# Nanobody mutations against Protein Abitram

Target, Protein Abitram from Polyphaga: MIQPDIIDSIDLNSVNAFLPVSDRYYKHKYCIKFSTKEQNLDQRVSFHTNRICMISLAENHPVMKNNKKVAKINCTIDEKINRLLNSTSGKGKRGAQKLMENSILCYIECEDGDVYPVYSCVQGKLLEINENLISNPNLLVTNPVDKGYIALVLPMLNVYESMKNSMLDADEYSKL

Starting nanobody, numbered sequentially along the chain: EVQLVESGGGLVQAGGSLRLSCVASGIISSNSPMAWYRQPPGNERDWVATITRRFTVYADSVKGRFTVSRDNAKNTLYLQMNSLEPEDTATYYCWDFWDQIWGQGTLVTVSS

The predicted pose of the binder on its target:
């Protein structure tokens, strides 16, 4: 029994909300700016050892809060952009796809028919969409911070601190 | 359970080379992103490089000198370090994103 009381860490609506020791390598921040009164789209941005960002859904996101069944993670954003085709080959040796904070990483398609966009929240380069979710999409609900994270993003260093400071920490998010 | 064990560290003269290994003692998917970090004496752990299924990325301080690779048949992640400088002195750690685990580290000392 390692997390009997983690109410003050990650999951505000869970009796298991206890901060594990491994959280000292992640600083969890919450991006709420894409949510509206009509639709909660809250996301967690986890900064690993002050550099690599892991994107996941926050506790109040409908998929997490209502424990929705996910049918598919759709990484085709439009006719020209597929986040799964993130490669170092191709035009001009560009490498990883460039992201703005409002860049869509994927759509979560639920079995109930609801579809949710997932935003980068982070200006930087897309390192990966978690391909674990292609074959096992419900991992994003059951294992959001380990095998079921949505994406890894390498943030731009020149905006790193301002981006991090513009998001809520876990205590601020828990009060919502 | 997956455990990561780094090896290959040691004392090397400036300008020299070392190859670090990170061996997994469990099943690590070839699709899992992995990374190298380093912790210079008295400092915080710094990112060095990340390898994903599709490409690699490097910190500016090591780009062109370090190469990360993986051998899925041996469950091993490598860091080839060339043109080593005294500021590369650090304990080097590997990290597995899917299993959320660190290795124990291997010390690299670069002397002038």
């Amino acid at each position: 029994m390692i997390q009997p009381d983690i109410i003050d860490s990650i999951d505000l609506n869970s009796v298991n909300a206890f901060l594990p020791v491994s959280d000292r390598y992640y600083k969890h921040k919450y991006c709420i700016k894409f949510s509206t009164k009509e639709q909660n789209l809250d996301q967690r941005v986890s900064f690993h050892t002050n550099r690599i960002c892991m994107i996941s859904l926050a506790e109040n996101h409908p998929v997490m809060k209502n424990n929705k069944k996910v049918a598919k993670i759709n990484c085709t954003i439009d006719e020209k952009i597929n986040r799964l085709l993130n490669s170092t080959s191709g035009k001009g040796k560009r490498g990883a796809q460039k992201l703005m904070e409002n860049s869509i990483l994927c759509y979560i398609e639920c079995e109930d028919g609801d579809v949710y966009p997932v935003y980068s929240c982070v200006q930087g380069k897309l390192l990966e969409i978690n391909e674990n979710l292609i074959s096992n999409p419900n991992l994003l609900v059951t294992n959001p911070v380990d095998k079921g994270y949505i994406a890894l993003v390498l943030p731009m260093l020149n905006v790193y601190e301002s981006m991090k400071n513009s998001m809520l920490d876990a205590d601020e998010y828990s009060k919502l | 359970e997956v455990q990561l064990v780094e090896s290959g560290g040691g004392l090397v003269q400036a300008g020299g080379s070392l190859r670090l290994s990170c061996v997994a003692s469990g099943i690590i998917s070839s699709n899992s992103p992995m990374a190298w970090y380093r912790q210079p004496p008295g400092n915080e752990r710094d990112w060095v490089a990340t390898i994903t299924r599709r490409f690699t990325v490097y910190a500016d301080s090591v780009k062109g000198r370090f190469t990360v690779s993986r051998d899925n048949a041996k469950n091993t992640l490598y860091l080839q370090m060339n043109s080593l400088e005294p500021e590369d002195t650090a304990t080097y750690y590997c990290w597995d994103f899917w299993d959320q685990i660190w290795g124990q580290g291997t010390l690299v000392t670069v002397s002038s």

All structures and binding effects here are computed, not measured.

## 1. Asn31Tyr + Arg54Tyr + Phe55Tyr

The binder's Asn31 (CDR1) has no steady contact. In CDR2, Arg54 bonds to the target's Leu84 backbone and Glu131, while Phe55 rests against Asn86, Ala96 and Leu127. With all three mutated, predicted affinity worsens sharply. No reliable pose emerges; losing the Glu131 salt bridge may contribute. The starting sequence remains the working design.

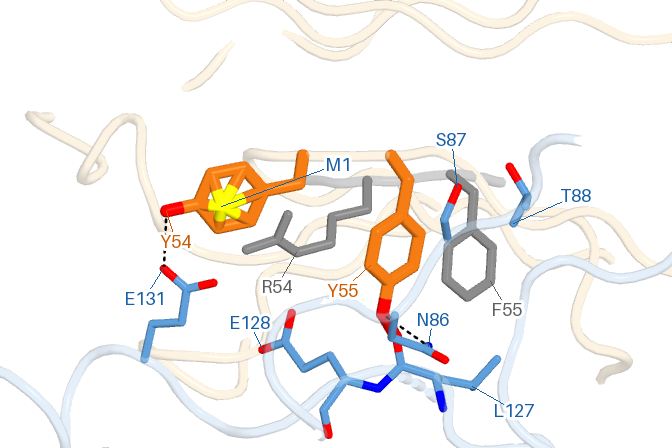
Phe55Tyr and Arg54Tyr with target Asn86, Leu127 and Glu131, showing old side chains in gray, new ones in orange and target residues in blue. These views use one predicted model apiece and draw its polar contacts as dashes; only those that persist from model to model count as bonds in the text.

## 2. Trp98Glu

Trp98 (CDR3) hydrogen-bonds to the target's Asn130 and Tyr149 and touches Asn132. Computationally, the mutant binds favorably compared with the working design. Glu98 hydrogen-bonds to target Asn132, and this polar patch may suit a flexible carboxylate better than a bulky ring. The mutation is kept.

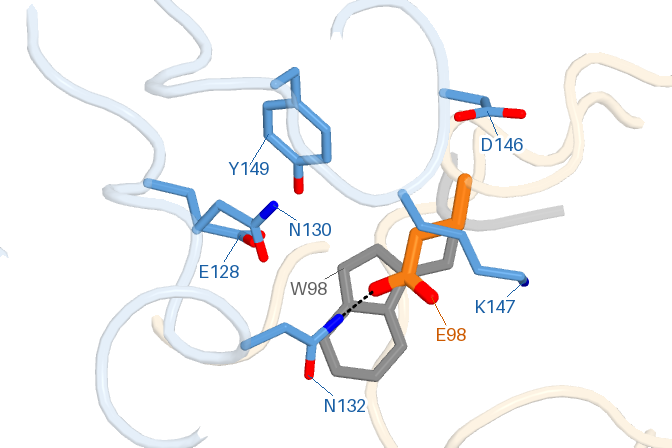
Trp98Glu with target Asn130, Asn132 and Tyr149.

## 3. Phe55Asn + Phe97Met + Gln100Asn

Phe55 lies against the target's Asn86, Ser87, Gly95, Ala96 and Leu127. In CDR3, Phe97 touches target Ile52 and Leu152, and Gln100 hydrogen-bonds to Tyr26. This variant is predicted to outperform the working design.

The pose shifts. Asn55 hydrogen-bonds to the target's Thr88, Glu128 and Leu127 backbone. Met97 fits against His48, Asn50, Ile52 and Met54, while Asn100 keeps Tyr26 and adds a bond to the Ser22 backbone. New hydrogen bonds and more adaptable packing could both help. All three mutations carry forward.

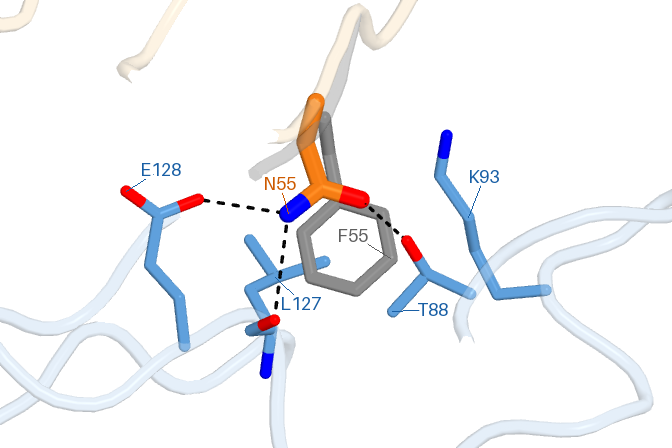
Phe55Asn with target Thr88, Leu127 and Glu128, the old binder laid onto the new pose.

## 4. Asn31Thr

Asn31 has no consistent target partner. The variant gives predicted affinity parity. Thr31 and the binder's Arg53 both gain hydrogen bonds to target Asn132, perhaps merely replacing bonds to water. Asn31 stays.

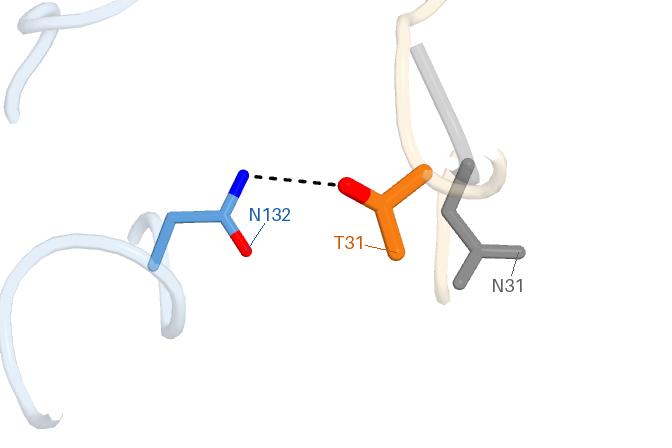
Asn31Thr with target Asn132.

## 5. Val57Leu + Asp99Glu

Val57 (CDR2) only grazes the target's Ile52 and Lys93, and Asp99 (CDR3) sits near the like-charged target Asp146. With both mutated, predicted affinity improves. Leu57 settles against Ile52 and Lys93, while Glu99, still near Asp146, forms a salt bridge with Lys147. Each side chain is a carbon longer, and either may benefit from the reach. Both join the working design.

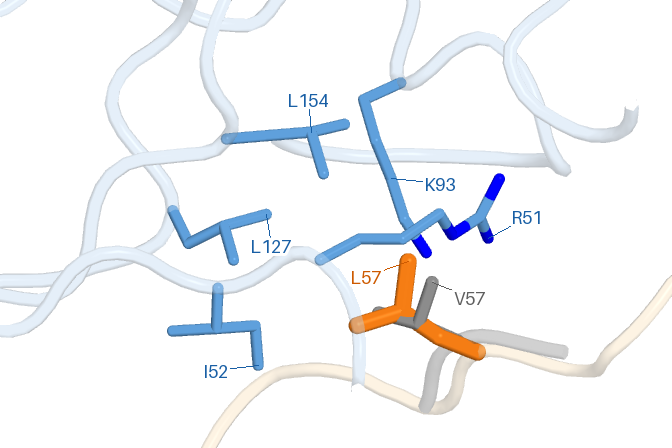
Val57Leu with target Ile52 and Lys93.

## 6. Leu57Val + Glu98Tyr

Leu57 contacts the target's Ile52 and Lys93; Glu98 now lies along Asp146, Lys147 and Tyr149. Computationally, the mutant binds far less well than the working design. Val57 makes only glancing contact, and Tyr98 bonds to target Asn132 but loses Tyr149. The pose shifts, and the binder's Pro33 leaves target Tyr149 and Leu152. Lost packing is a plausible cause, and neither mutation is kept.

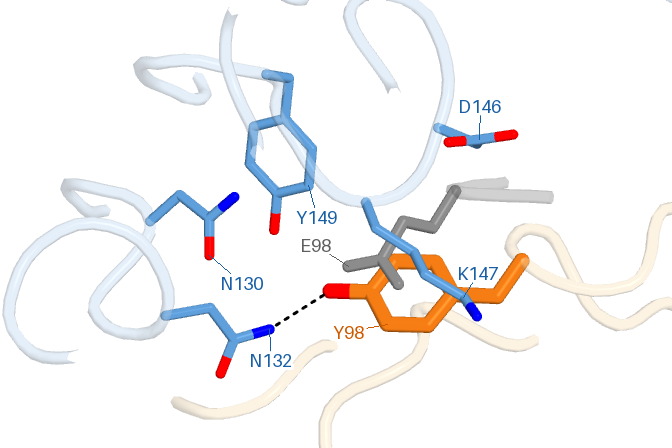
Glu98Tyr with target Asn132, Asp146, Lys147 and Tyr149.

## 7. Trp95Tyr + Met97Tyr + Asn100His

In CDR3, Trp95 touches the target's His48, Met97 touches His48, Ile52 and Met54, and Asn100 bonds to Tyr26 and the Ser22 backbone. This variant is predicted to fall far short of the working design. Tyr95 retains His48, but Tyr97 gives up Ile52 while bonding to target Asn50. His100 trades its predecessor's bonds for one to the Val145 backbone. These exchanges apparently cost more than they return, and the set is dropped.

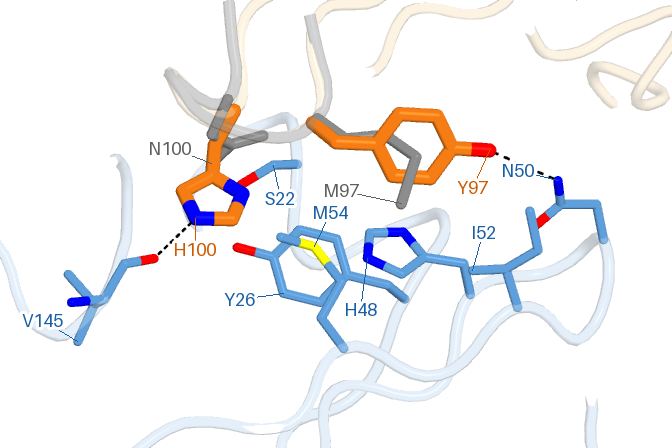
Met97Tyr and Asn100His with target Tyr26, Asn50, Ile52 and Val145.

## 8. Ser29Arg + Met97Gln + Glu99Met

Ser29 (CDR1) brushes the target's Asn132 and Lys147, Met97 occupies the His48/Ile52/Met54 patch, and Glu99 pairs with Lys147. The variant gives a large predicted affinity loss. None of the new residues makes firm contact. Polar Gln97 probably suits the largely hydrophobic patch poorly, and neutral Met99 cannot form a salt bridge. The working design stands.

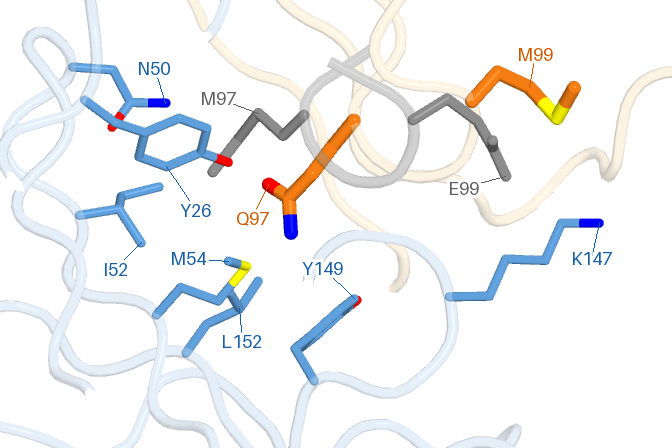
Met97Gln and Glu99Met with target Ile52, Met54 and Lys147.

## 9. Ala35Leu + Ala59Ser

Ala35 (CDR1) just reaches the target's Asn50, and Ala59 (CDR2) has no steady contact. With both mutated, predicted affinity worsens greatly. Ser59 gains no partner. Leu35 presses against Asn50, but the binder's Tyr37 loses its bond to that residue's backbone and Pro33 loses its packing. The added bulk may wedge the surfaces apart. Both alanines stay.

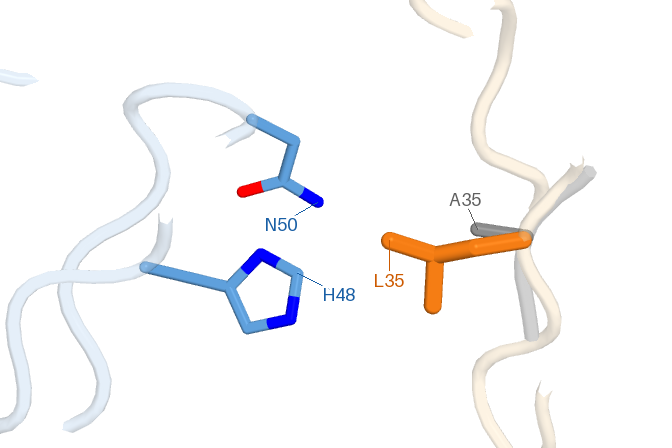
Ala35Leu with target His48 and Asn50.

## 10. Arg54Tyr + Thr56Trp + Glu98Trp

Arg54 engages the target's Glu128 and Glu131, Thr56 (CDR2) bonds through its backbone to Lys93, and Glu98 touches Asp146, Lys147 and Tyr149. Computationally, the mutant compares very unfavorably with the working design. Tyr54 loses Glu128 and replaces the Glu131 salt bridge with a hydrogen bond. Trp56 keeps the backbone bond and Trp98 adds contacts, yet the binder's Pro33 disengages. Lost charge pairing and extra bulk may both matter. Nothing carries forward.

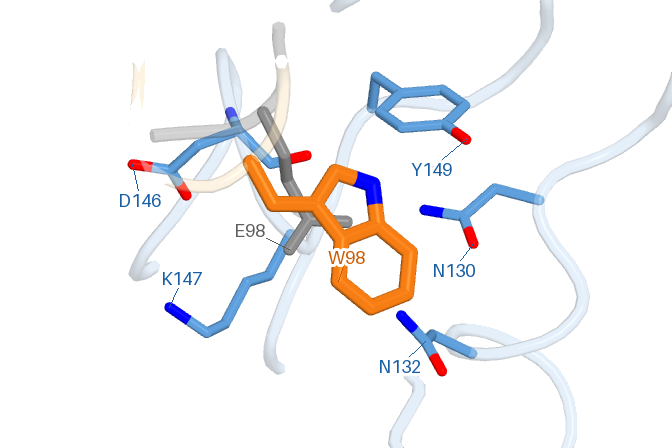
Glu98Trp with target Asn132, Asp146, Lys147 and Tyr149.

## 11. Leu57Tyr

Leu57 sits against the target's Ile52 and Lys93. This variant is predicted to underperform the working design by a wide margin. Tyr57 leaves Ile52 and touches Lys93 and Leu127, while the binder's Asn55 loses its packing against Leu127. The ring seems too large, crowding its neighbor. Leu57 stays.

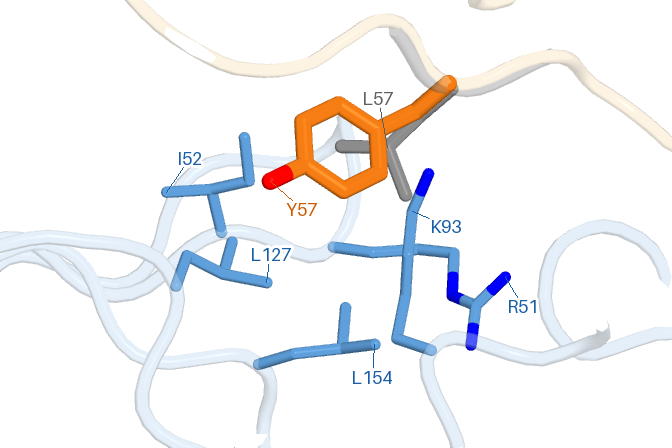
Leu57Tyr with target Ile52, Lys93 and Leu127.

## 12. Ala35Ser + Thr52Gln

Ala35 skims the target's Asn50, while Thr52 (CDR2) hydrogen-bonds to Glu128 and touches Leu152. The variant gives a steep predicted affinity loss. There is no dependable pose, so contacts cannot explain the result, though glutamine may be too long for threonine's place. Both mutations are discarded.

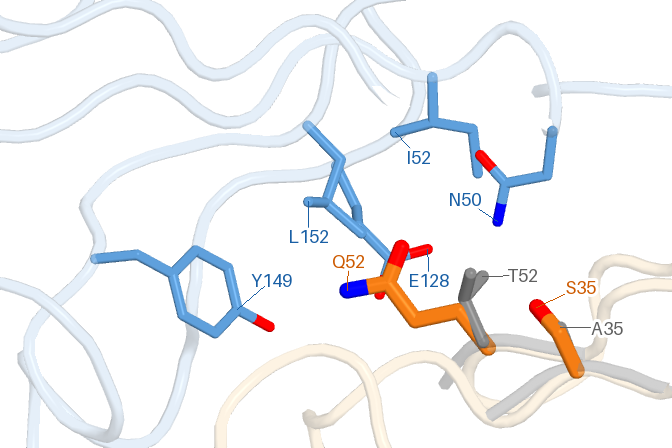
Thr52Gln and Ala35Ser with target Asn50, Glu128 and Leu152, the variant laid onto the earlier design's pose.

## 13. Ser30Lys

Ser30 (CDR1) scarcely meets the target's Asn132. With lysine here, predicted affinity is roughly maintained. Lys30 makes equally little contact and probably faces solvent. The working design keeps Ser30.

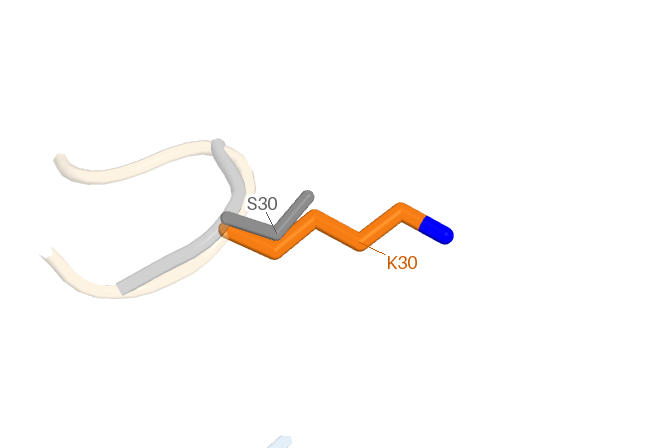
Ser30Lys, with no target residue close enough to draw.

## 14. Asn55Phe + Met97Phe + Glu99Asp

These mutations restore starting residues. Asn55 bonds to the target's Thr88, Leu127 and Glu128, Met97 contacts His48, Ile52 and Met54, and Glu99 pairs with Lys147. Computationally, the mutant binds much less favorably than the working design. No pose is trustworthy; the other retained mutations may depend on one or more of the replaced residues. The reversions are rejected.

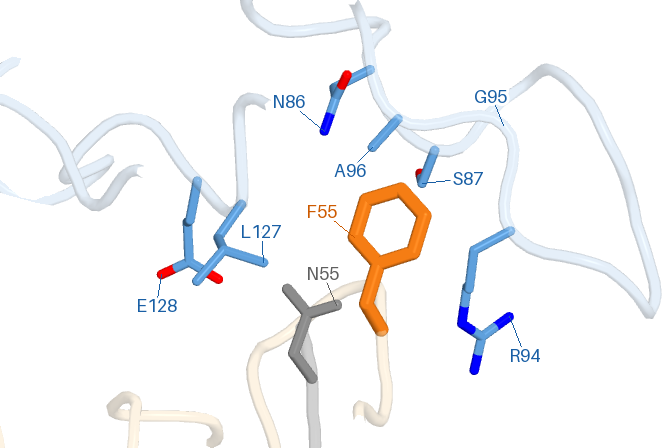
Asn55Phe with target Asn86, Leu127 and Glu128.

## 15. Pro33Gly + Met97Leu + Glu99Pro

Pro33 (CDR1) rests against the target's Tyr149 and Leu152, Met97 against His48, Ile52 and Met54, and Glu99 pairs with Lys147. This variant is predicted to trail the working design substantially. The pose shifts, Gly33 and Pro99 have no steady contacts, and Leu97 misses target Ile52. Moving glycine and proline into these positions may also reshape the loops. None is kept.

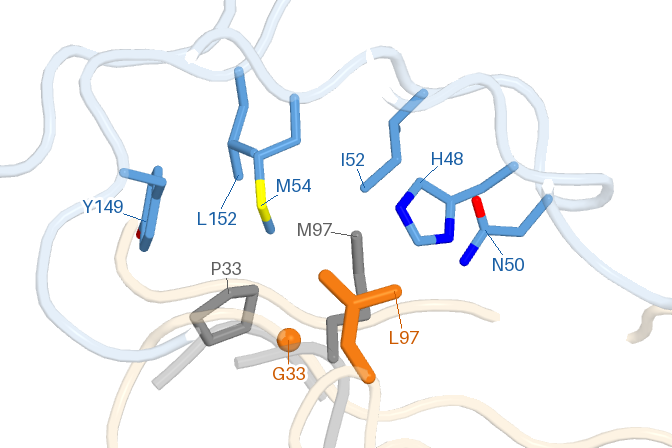
Met97Leu and Pro33Gly with target Ile52, Met54, Tyr149 and Leu152.

## 16. Thr50Ile + Arg53Thr + Glu99Ala

In CDR2, Thr50 bonds to the target's Asn50 and touches Ile52, while Arg53 forms a salt bridge with Glu131. Glu99 forms another with Lys147. The variant gives a large predicted affinity loss. In a shifted pose, Ile50 keeps only the packing, Thr53 holds only a backbone bond to target Glu128, and Ala99 loses contact. Removing these polar interactions together is the likely cause. The working design is unchanged.

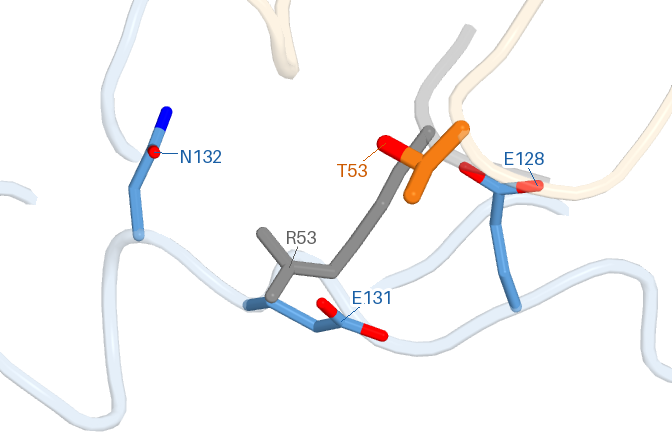
Arg53Thr with target Glu128, Glu131 and Asn132.

## 17. Met97Phe

Met97 spans the target's His48, Ile52 and Met54. With phenylalanine restored alone, predicted affinity worsens sharply. Phe97 touches target Asn50 and Met54 but misses His48 and Ile52, and the binder's Tyr37, Leu57 and Glu98 also lose contacts. Methionine's flexible, unbranched chain probably fits where a rigid ring cannot. Met97 stays.

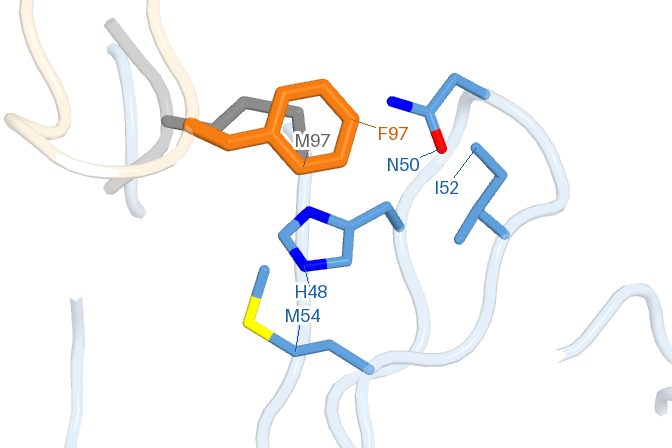
Met97Phe with target His48, Asn50, Ile52 and Met54.

## The resulting design

The best design dates from trial 5 and carries Phe55Asn + Val57Leu + Phe97Met + Trp98Glu + Asp99Glu + Gln100Asn. It is predicted to bind far better than the start, with a confidently modelled interface.

Final sequence: EVQLVESGGGLVQAGGSLRLSCVASGIISSNSPMAWYRQPPGNERDWVATITRRNTLYADSVKGRFTVSRDNAKNTLYLQMNSLEPEDTATYYCWDMEENIWGQGTLVTVSS

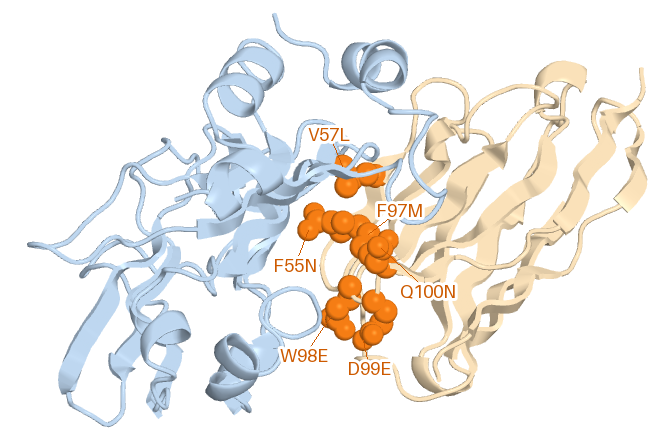
The final complex, with the target pale blue, the binder pale orange and side chains that differ from the start as orange spheres.

## What the target wants from a binder

The predictions favor flexible, medium-sized side chains around the target's Ile52: methionine at binder position 97 and leucine at 57. At 98, they favor glutamate over tryptophan beside target Asp146, Lys147 and Tyr149. Single mutations support these three preferences.

Evidence from combined mutations favors Arg53 and Arg54 facing target Glu131, and Glu99 facing Lys147. It also favors compact hydrogen-bonding residues: Thr50 for target Asn50, Thr52 and Asn55 for Glu128, and Asn100 for Ser22 and Tyr26. In the model, the binder's Pro33 packs against target Tyr149 and Leu152, Trp95 meets His48, and framework residues Tyr37, Glu44, Arg45 and Trp102 surround Tyr25.

The substitutions tried at binder positions 30 and 31 make little predicted difference. The predictions disfavor aromatic rings at 57, 97 and 98 and, less certainly, bulk at 35 or removal of the salt bridges.